The target is a bacterial nucleotidyltransferase domain-containing protein, or possibly one domain of it.

Target sequence: MKQLLHEKWLYNKFEMAAIKVPTIDKRKRIPQKAIDQVVQQIVEKFKPQKIILFGSYARGDFRRESDLDILVVMDTPLREIDQSLEIYRHLNVMFGLDLVVYTPEHLQERFDTQDWFVRDILKEGKVLYDAKTAKDRLATPVKRKSRFPKL

Starting nanobody, numbered sequentially along the chain: QVQLVESGGGLVQAGDSLRLACAASGITLRIFSIGWFRQAPGKEREYIARIGRDGGSTYYADSVKGRYTISRDNAKNTAYLQMNSLKPEDTANYYCAAQLNNLRSFKDEDFGYWGQGTQVTVSS

The two are predicted to dock like this:
């Protein structure tokens, strides 16, 4: 009983941060508010350099059942898949999420070696978060910088 | 700790069937896409089959299409490869691998968790 009550308290605490959405049959898309919450939770806990939306949501041709596809660009001492799993476990999402982690160096390497998957992400993707732009907005109001490739 | 363990390999005759299993621990397979690879002696590793998280998105290499069937049983935390009409050319070490997302990829580096392999030998 005490173990169950403690777990319920912890569970309710995480549920207050849970990212809830209508079931697939009751929505036409993953709500933008849910996407914003995913981004905010990743930024707060993991301090990424960039978060990039890709796939059908970035192209605009998503279907009701489509997963959300995001790339998280960050430094990590973990293997990228282990970092992805850690982020996935931290997020309390109730929808399909494809989460890919690359370090900046590995992302650049795959781009330079003509990896079509990475090139498609960078060509079609939409930047949801950029740590440099967020800091530049607060500390340096205006600084124009050439972006290539579009991260 | 994430582990994938293959089983069900062995020595069989041409024309036989085998069912390989890929049992997972440390994770629930429900959130992974599962692929099967094989590597014959002296050859490059070949990506032969994949099943998505939903169980409906499947891929088969032409070398095995129509003879192999990939499936998953999330209640048993296990994926399967049913191999029918086996040929001596199917002799290889068979590996299961897991990908956290549902993205289509044929590159080994995009599968982050791998089993140790199970040997299948098909004698003529």
């Amino acid at each position: 009983m005490k173990q169950l009550l403690h777990e319920k308290w912890l569970y309710n605490k995480f549920e207050m941060a849970a990212i809830k959405v209508p079931t697939i049959d009751k929505r036409k898309r993953i709500p933008q508010k849910a996407i914003d919450q995913v981004v905010q939770q990743i930024v707060e806990k993991f301090k990424p350099q960039k978060i990039i939306l890709f796939g059908s949501y970035a192209r605009g041709d998503f279907r009701r059942e489509s997963d959300l596809d995001i790339l998280v660009v960050m430094d990590t001492p973990l293997r990228e898949i282990d970092q992805s799993l850690e982020i996935y476990r931290h997020l309390n999402v109730m929808f399909g999420l494809d989460l890919v982690v690359y370090t900046p160096e590995h992302l650049q390497e795959r781009f330079d070696t003509q990896d079509w998957f990475v090139r498609d992400i960078l060509k079609e993707g939409k930047v949801l978060y950029d740590a440099k732009t967020a800091k530049d907005r607060l500390a340096t109001p205006v600084k124009r910088k050439s972006r290539f490739p579009k991260l | 700790q994430v582990q994938l363990v293959e089983s069900g390999g062995g020595l069989v005759q041409a024309g036989d069937s085998l069912r390989l299993a890929c049992a997972a621990s440390g994770i629930t397979l429900r959130i992974f896409s599962i692929g099967w690879f094989r590597q014959a002696p002296g050859k490059e590793r070949e990506y032969i089959a994949r099943i998505g998280r939903d169980g409906g998105s499947t891929y088969y290499a032409d070398s095995v299409k129509g003879r192999y069937t990939i499936s998953r049983d999330n209640a048993k935390n296990t994926a399967y490869l049913q191999m029918n009409s086996l040929k001596p050319e199917d002799t290889a070490n068979y590996y299961c691998a897991a990908q956290l997302n549902n993205l289509r990829s044929f590159k080994d580096e995009d599968f982050g968790y791998w089993g140790q392999g199970t040997q299948v030998t098909v004698s003529s």

All structures and binding changes described here are computational predictions, not experimental observations.

The first variant mutates Phe32 to Leu in the binder's CDR1, where the ring only grazes target Leu85. Predicted binding is much stronger, and this variant becomes the reference. Leu32 has no persistent target contact, so the contacts do not explain the gain.

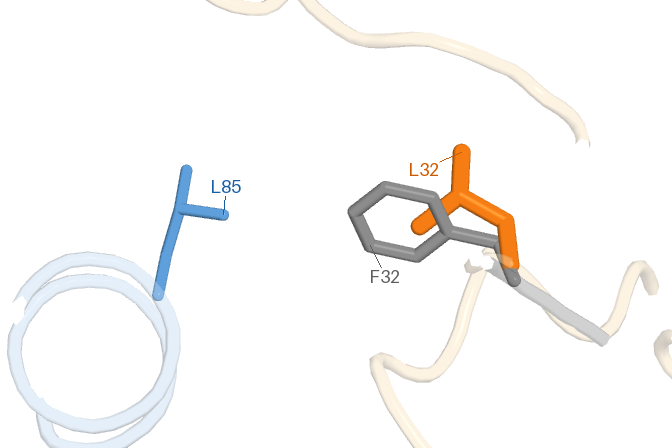
Phe32 to Leu near target Leu85, with the old side chain in gray, the new one in orange and target residues in blue. In every panel, a dashed line is a polar contact in that particular model; some don't hold up in repeat predictions, and the text doesn't count them.

The next variant combines Ile27 to Trp and Arg30 to Ser in CDR1 with Arg53 to Lys in CDR2. Ile27 rests against target Leu85, Arg30 has no stable contact, and Arg53 forms salt bridges with target Asp67 and Asp98 and a hydrogen bond to the Leu97 backbone. Predicted binding is improved, and all three mutations enter the reference. In a shifted pose, Trp27 covers target Leu85, Tyr88 and Arg89, Lys53 keeps only the salt bridges, and Ser30 stays free. Broader coverage of the target helix may contribute, but the effects are not separated here.

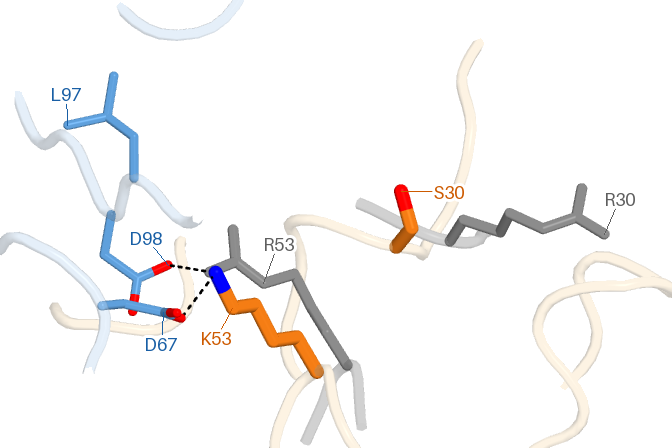
Arg53 to Lys and Arg30 to Ser, with target Asp67, Leu97 and Asp98.

Trp27 to Ile is then paired with Asn101 to Arg and Asp108 to Ser in CDR3. Trp27 lies along the target helix, Asn101 hydrogen-bonds to target Asp98, and Asp108 makes no lasting contact. The calculation strongly disfavors this variant. The pose moves, Ile27 reaches only target Leu85, and Arg101 lies against target Asp98, Val100 and Phe117 without a salt bridge. Losing the aromatic surface, the hydrogen bond or both could be responsible.

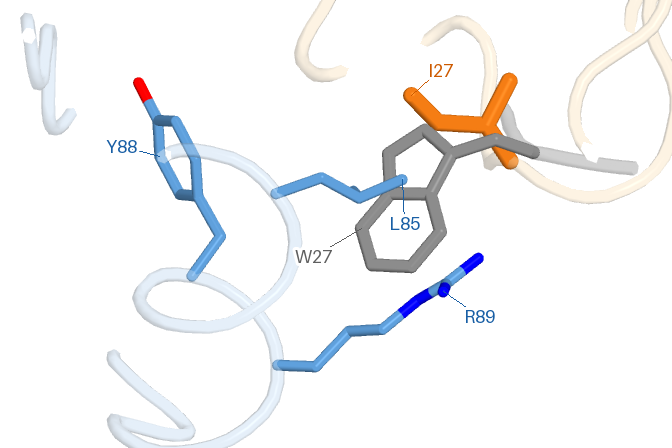
Trp27 to Ile, with target Leu85, Tyr88 and Arg89.

Another variant carries Ile31 to Leu and Asn101 to Asp. Ile31 contacts target Leu85 and Tyr88, while Asn101 bonds to target Asp98. Predicted binding is reduced. Leu31 retains only Tyr88, and Asp101 puts a negative charge beside Asp98. Repulsion in place of a hydrogen bond is a plausible cost, as is the poorer packing.

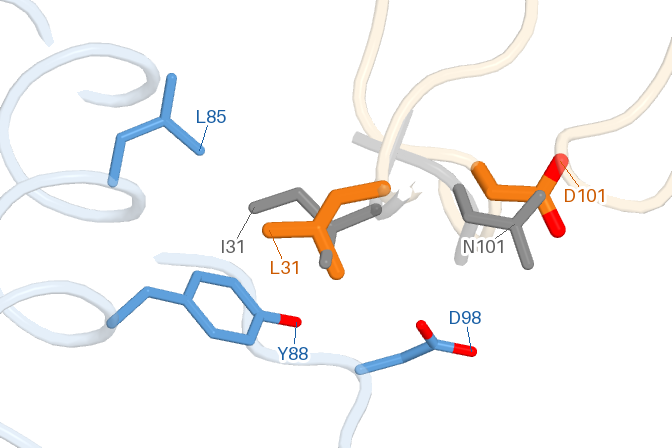
Ile31 to Leu and Asn101 to Asp, with target Leu85, Tyr88 and Asp98.

Trp27 to Ile and Leu32 to Phe together restore two starting residues. In the reference, Trp27 spans target Leu85, Tyr88 and Arg89, and Leu32 has no regular contact. Predicted binding is much weaker. The pose shifts, both restored residues merely brush the target, and binder Ile31 loses target Leu85. This agrees with the earlier preference for Leu32, although the smaller side chain at 27 may also matter.

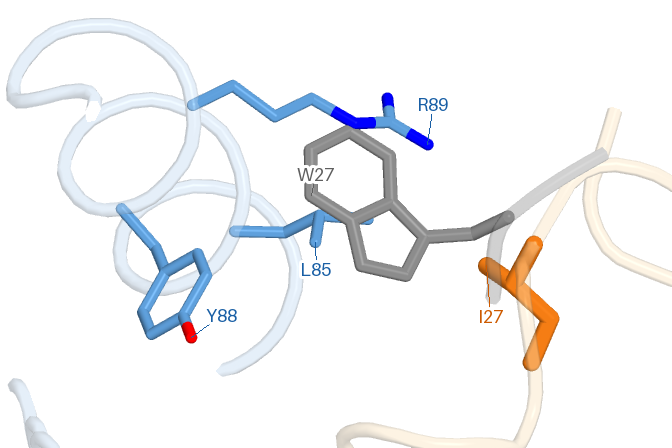
Trp27 to Ile, with target Leu85, Tyr88 and Arg89.

The following variant combines Asp54 to Leu in CDR2 with Leu100 to Asn and Glu109 to Leu in CDR3. Asp54 sits near the like-charged target Asp67, Leu100 nestles against target Ile81, Ser84 and Val100, and Glu109 pairs with target Arg110. Predicted binding is sharply reduced, and the complex cannot be modelled with confidence. New contacts are therefore unknown, but a polar amide at a largely nonpolar site and the removal of a salt bridge are both possible causes.

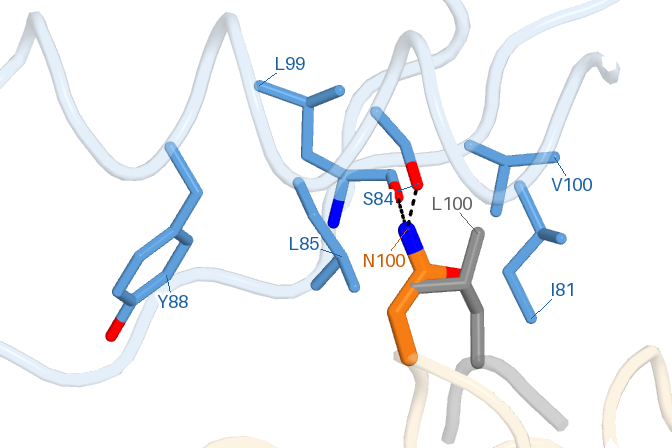
Leu100 to Asn, with target Ile81, Ser84, Leu85, Tyr88, Leu99 and Val100.

Ile31 to Ala, Asn102 to Ile and Asp110 to Trp are tested together. Ile31 touches target Leu85 and Tyr88, Asn102 lies against target Phe54 and Val100 and hydrogen-bonds to the Asp98 backbone, and Asp110 pairs with target Arg110. This combination is heavily disfavored by the calculation. Ala31 loses Leu85, Ile102 packs without the hydrogen bond, and Trp110 lies against target Arg110, Asp115 and Phe117. The added nonpolar surface apparently cannot replace the lost interactions.

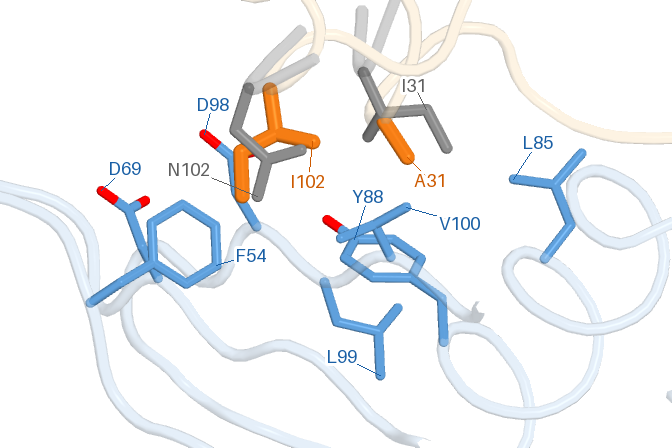
Asn102 to Ile and Ile31 to Ala, with target Phe54, Asp69, Leu85, Tyr88, Asp98, Leu99 and Val100.

A further CDR3 variant has Leu100 to Ile, Leu103 to Trp and Asp110 to Ser. Leu100 contacts target Ile81, Ser84 and Val100, Leu103 contacts target Val100, Tyr102 and Phe117, and Asp110 bridges to target Arg110. Predicted binding is far weaker. In an altered pose, Ile100 trades Val100 for target Leu85 and Tyr88, Trp103 turns toward target Phe54, Gly55 and Asp69, and Ser110 loses contact. Binder Asn101 also loses its hydrogen bond, suggesting that the new shapes displace the loop.

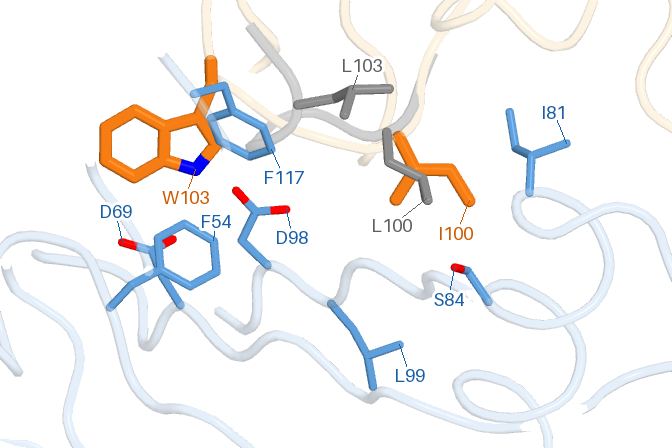
Leu100 to Ile and Leu103 to Trp, with target Phe54, Asp69, Ile81, Ser84, Asp98, Leu99 and Phe117.

Leu100 to Phe is next combined with Tyr113 to His. Leu100 sits between the target's helix and strand, while Tyr113, also in CDR3, covers target Ile81 and Leu85 and hydrogen-bonds to Asp82. The calculation disfavors the pair. Phe100 additionally reaches target Glu80 and Val101, and His113 bonds to target Arg79 and Asp82 but loses Leu85. Binder Trp27 loses target Tyr88 and binder Asn102 loses its bond to the target backbone, so the local gains may come at the expense of other contacts.

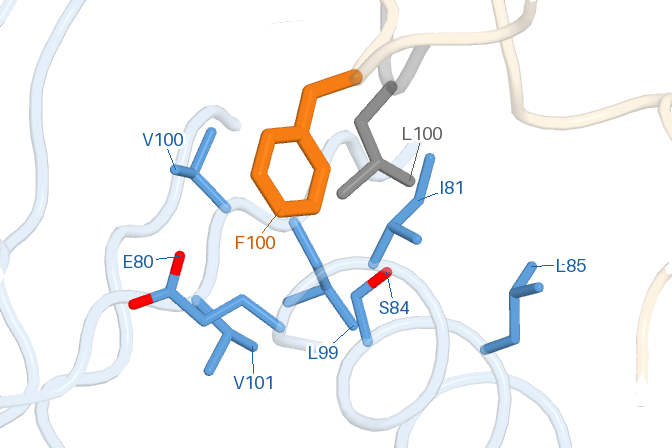
Leu100 to Phe, with target Glu80, Ile81, Ser84, Leu85, Leu99, Val100 and Val101.

Ala98 to Ser and Asn101 to Leu alter a CDR3 residue that skims target Ile81 and the one that hydrogen-bonds to target Asp98. Predicted binding is greatly reduced. Ser98 remains peripheral, and Leu101 contacts target Phe54, Asp98 and Val100. Covering a carboxylate without offering a hydrogen bond is probably costly, consistent with the other replacements of Asn101.

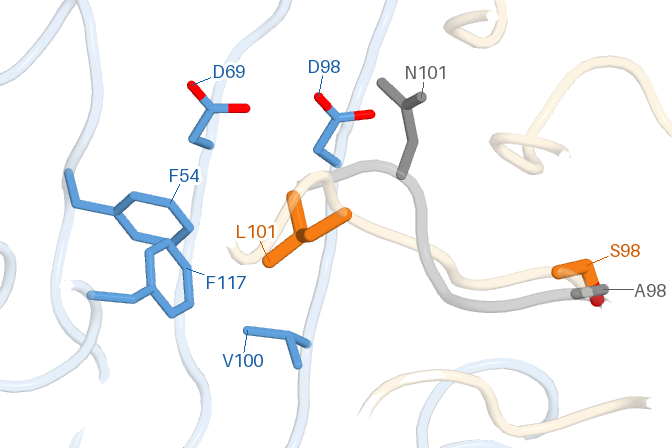
Asn101 to Leu and Ala98 to Ser, with target Phe54, Asp69, Asp98, Val100 and Phe117.

Another variant joins Arg104 to Gln, Gly112 to Ser and Tyr113 to Asp in CDR3. Arg104 lightly touches target Phe117, the Gly112 backbone bonds to target Arg79, and Tyr113 engages target Ile81, Asp82 and Leu85. It is strongly disfavored by the calculation. Gln104 grazes target Trp116, Ser112 keeps the backbone bond, and Asp113 forms a salt bridge with Arg79. That ion pair seems a poor substitute for the tyrosine's packing and hydrogen bond.

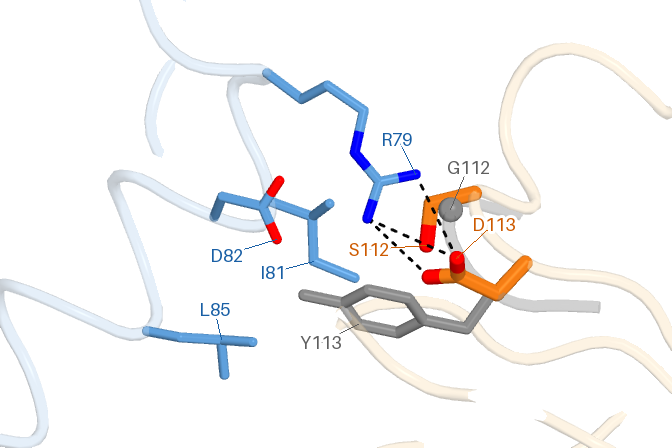
Tyr113 to Asp and Gly112 to Ser, with target Arg79, Ile81, Asp82 and Leu85.

Ile31 to Leu, Lys53 to Arg and Glu109 to Lys follow. Ile31 contacts target Leu85 and Tyr88, Lys53 pairs with target Asp67 and Asp98, and Glu109 pairs with target Arg110. Predicted binding is weaker. Leu31 again loses Leu85, Arg53 exchanges Asp67 for the target's Leu97 backbone, and Lys109 brings a positive charge near Arg110. The charge reversal is a likely penalty, though each mutation may contribute.

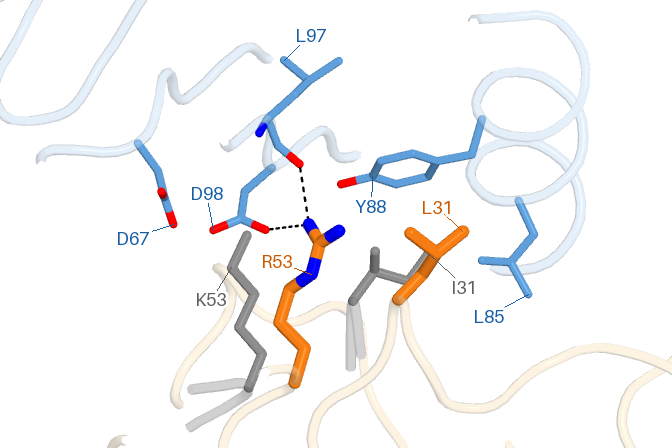
Lys53 to Arg and Ile31 to Leu, with target Asp67, Leu85, Tyr88, Leu97 and Asp98.

Gly112 to Ser is also tested with Tyr113 to Leu. Gly112 bonds through its backbone to target Arg79, and Tyr113 rests on target Ile81 and Leu85 while bonding to Asp82. Predicted binding is much reduced, and no reliable arrangement of the complex emerges. Leucine lacks both the ring and the hydroxyl, which may explain the result, but serine could also constrain the loop.

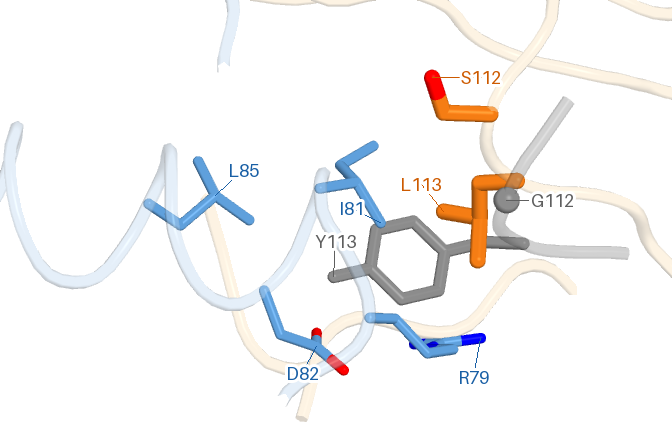
Tyr113 to Leu and Gly112 to Ser, with target Arg79, Ile81, Asp82 and Leu85.

Lys53 to Arg alone changes the residue that bridges target Asp67 and Asp98. The calculation disfavors it. Arg53 keeps both salt bridges and adds a hydrogen bond to the target's Leu97 backbone, but binder Asn102 loses target Val100, and binder Lys107 loses a salt bridge with target Asp115. The bulkier guanidinium group may subtly disturb how CDR3 sits.

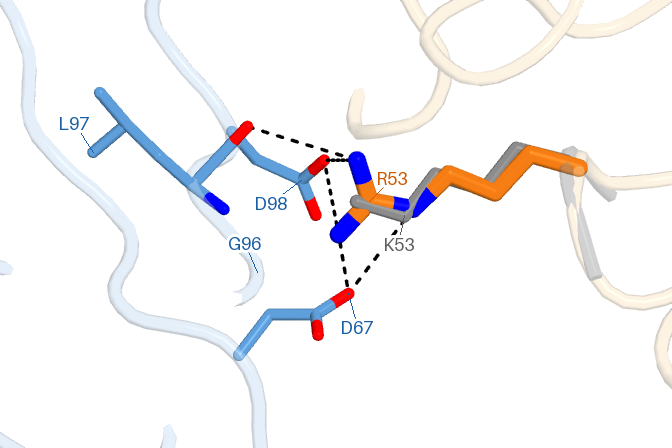
Lys53 to Arg, with target Asp67, Gly96, Leu97 and Asp98.

Trp27 to Tyr is combined with Leu100 to Met. Trp27 contacts target Leu85, Tyr88 and Arg89, and Leu100 contacts target Ile81, Ser84 and Val100. Predicted binding is improved, and this variant becomes the reference. Tyr27 keeps Leu85 and Arg89, Met100 adds Leu85 and Tyr88 while retaining Leu100's partners, and binder Asn102 gains target Leu99. The flexible, unbranched methionine may fit better between helix and strand, although its effect is not separated from that of Tyr27.

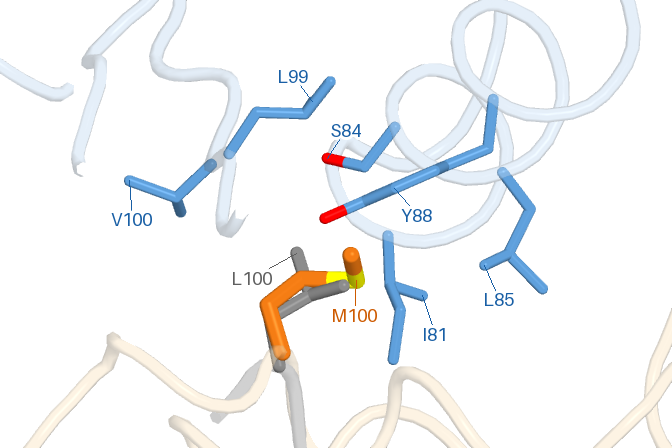
Leu100 to Met, with target Ile81, Ser84, Leu85, Tyr88, Leu99 and Val100.

The best design overall carries Ile27 to Tyr, Arg30 to Ser, Phe32 to Leu, Arg53 to Lys and Leu100 to Met. Its predicted binding is much stronger than that of the starting nanobody, and its interface is modelled with confidence.

Final sequence: QVQLVESGGGLVQAGDSLRLACAASGYTLSILSIGWFRQAPGKEREYIARIGKDGGSTYYADSVKGRYTISRDNAKNTAYLQMNSLKPEDTANYYCAAQMNNLRSFKDEDFGYWGQGTQVTVSS

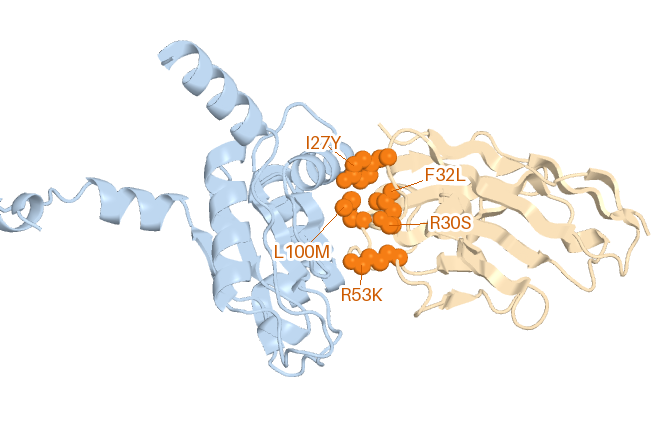
The final complex, with the target in pale blue, the binder in pale orange and side chains that differ from the start as orange spheres.

The predictions favor a binder that covers the target helix from Ile81 to Arg89 with an aromatic residue at 27, Ile31, a flexible nonpolar residue at 100, and Tyr113, which also bonds to target Asp82. Around target Asp67 and Asp98, they favor Lys53 for charge pairing and the neutral amides Asn101 and Asn102 for hydrogen bonding. Binder Leu103 covers target Tyr102 and Phe117, the acidic Glu109 and Asp110 meet target Arg110, and the Gly112 backbone bonds to target Arg79.

Single mutations support avoiding Phe32 and Arg53 in the binder. Combined mutations argue, less directly, against like charges beside target Asp98 or Arg110, against exchanging hydrogen bonds or salt bridges for nonpolar bulk, and against replacing binder Ile31 or Tyr113. Extra contacts at one position are often not favored by the calculation when contacts elsewhere are lost.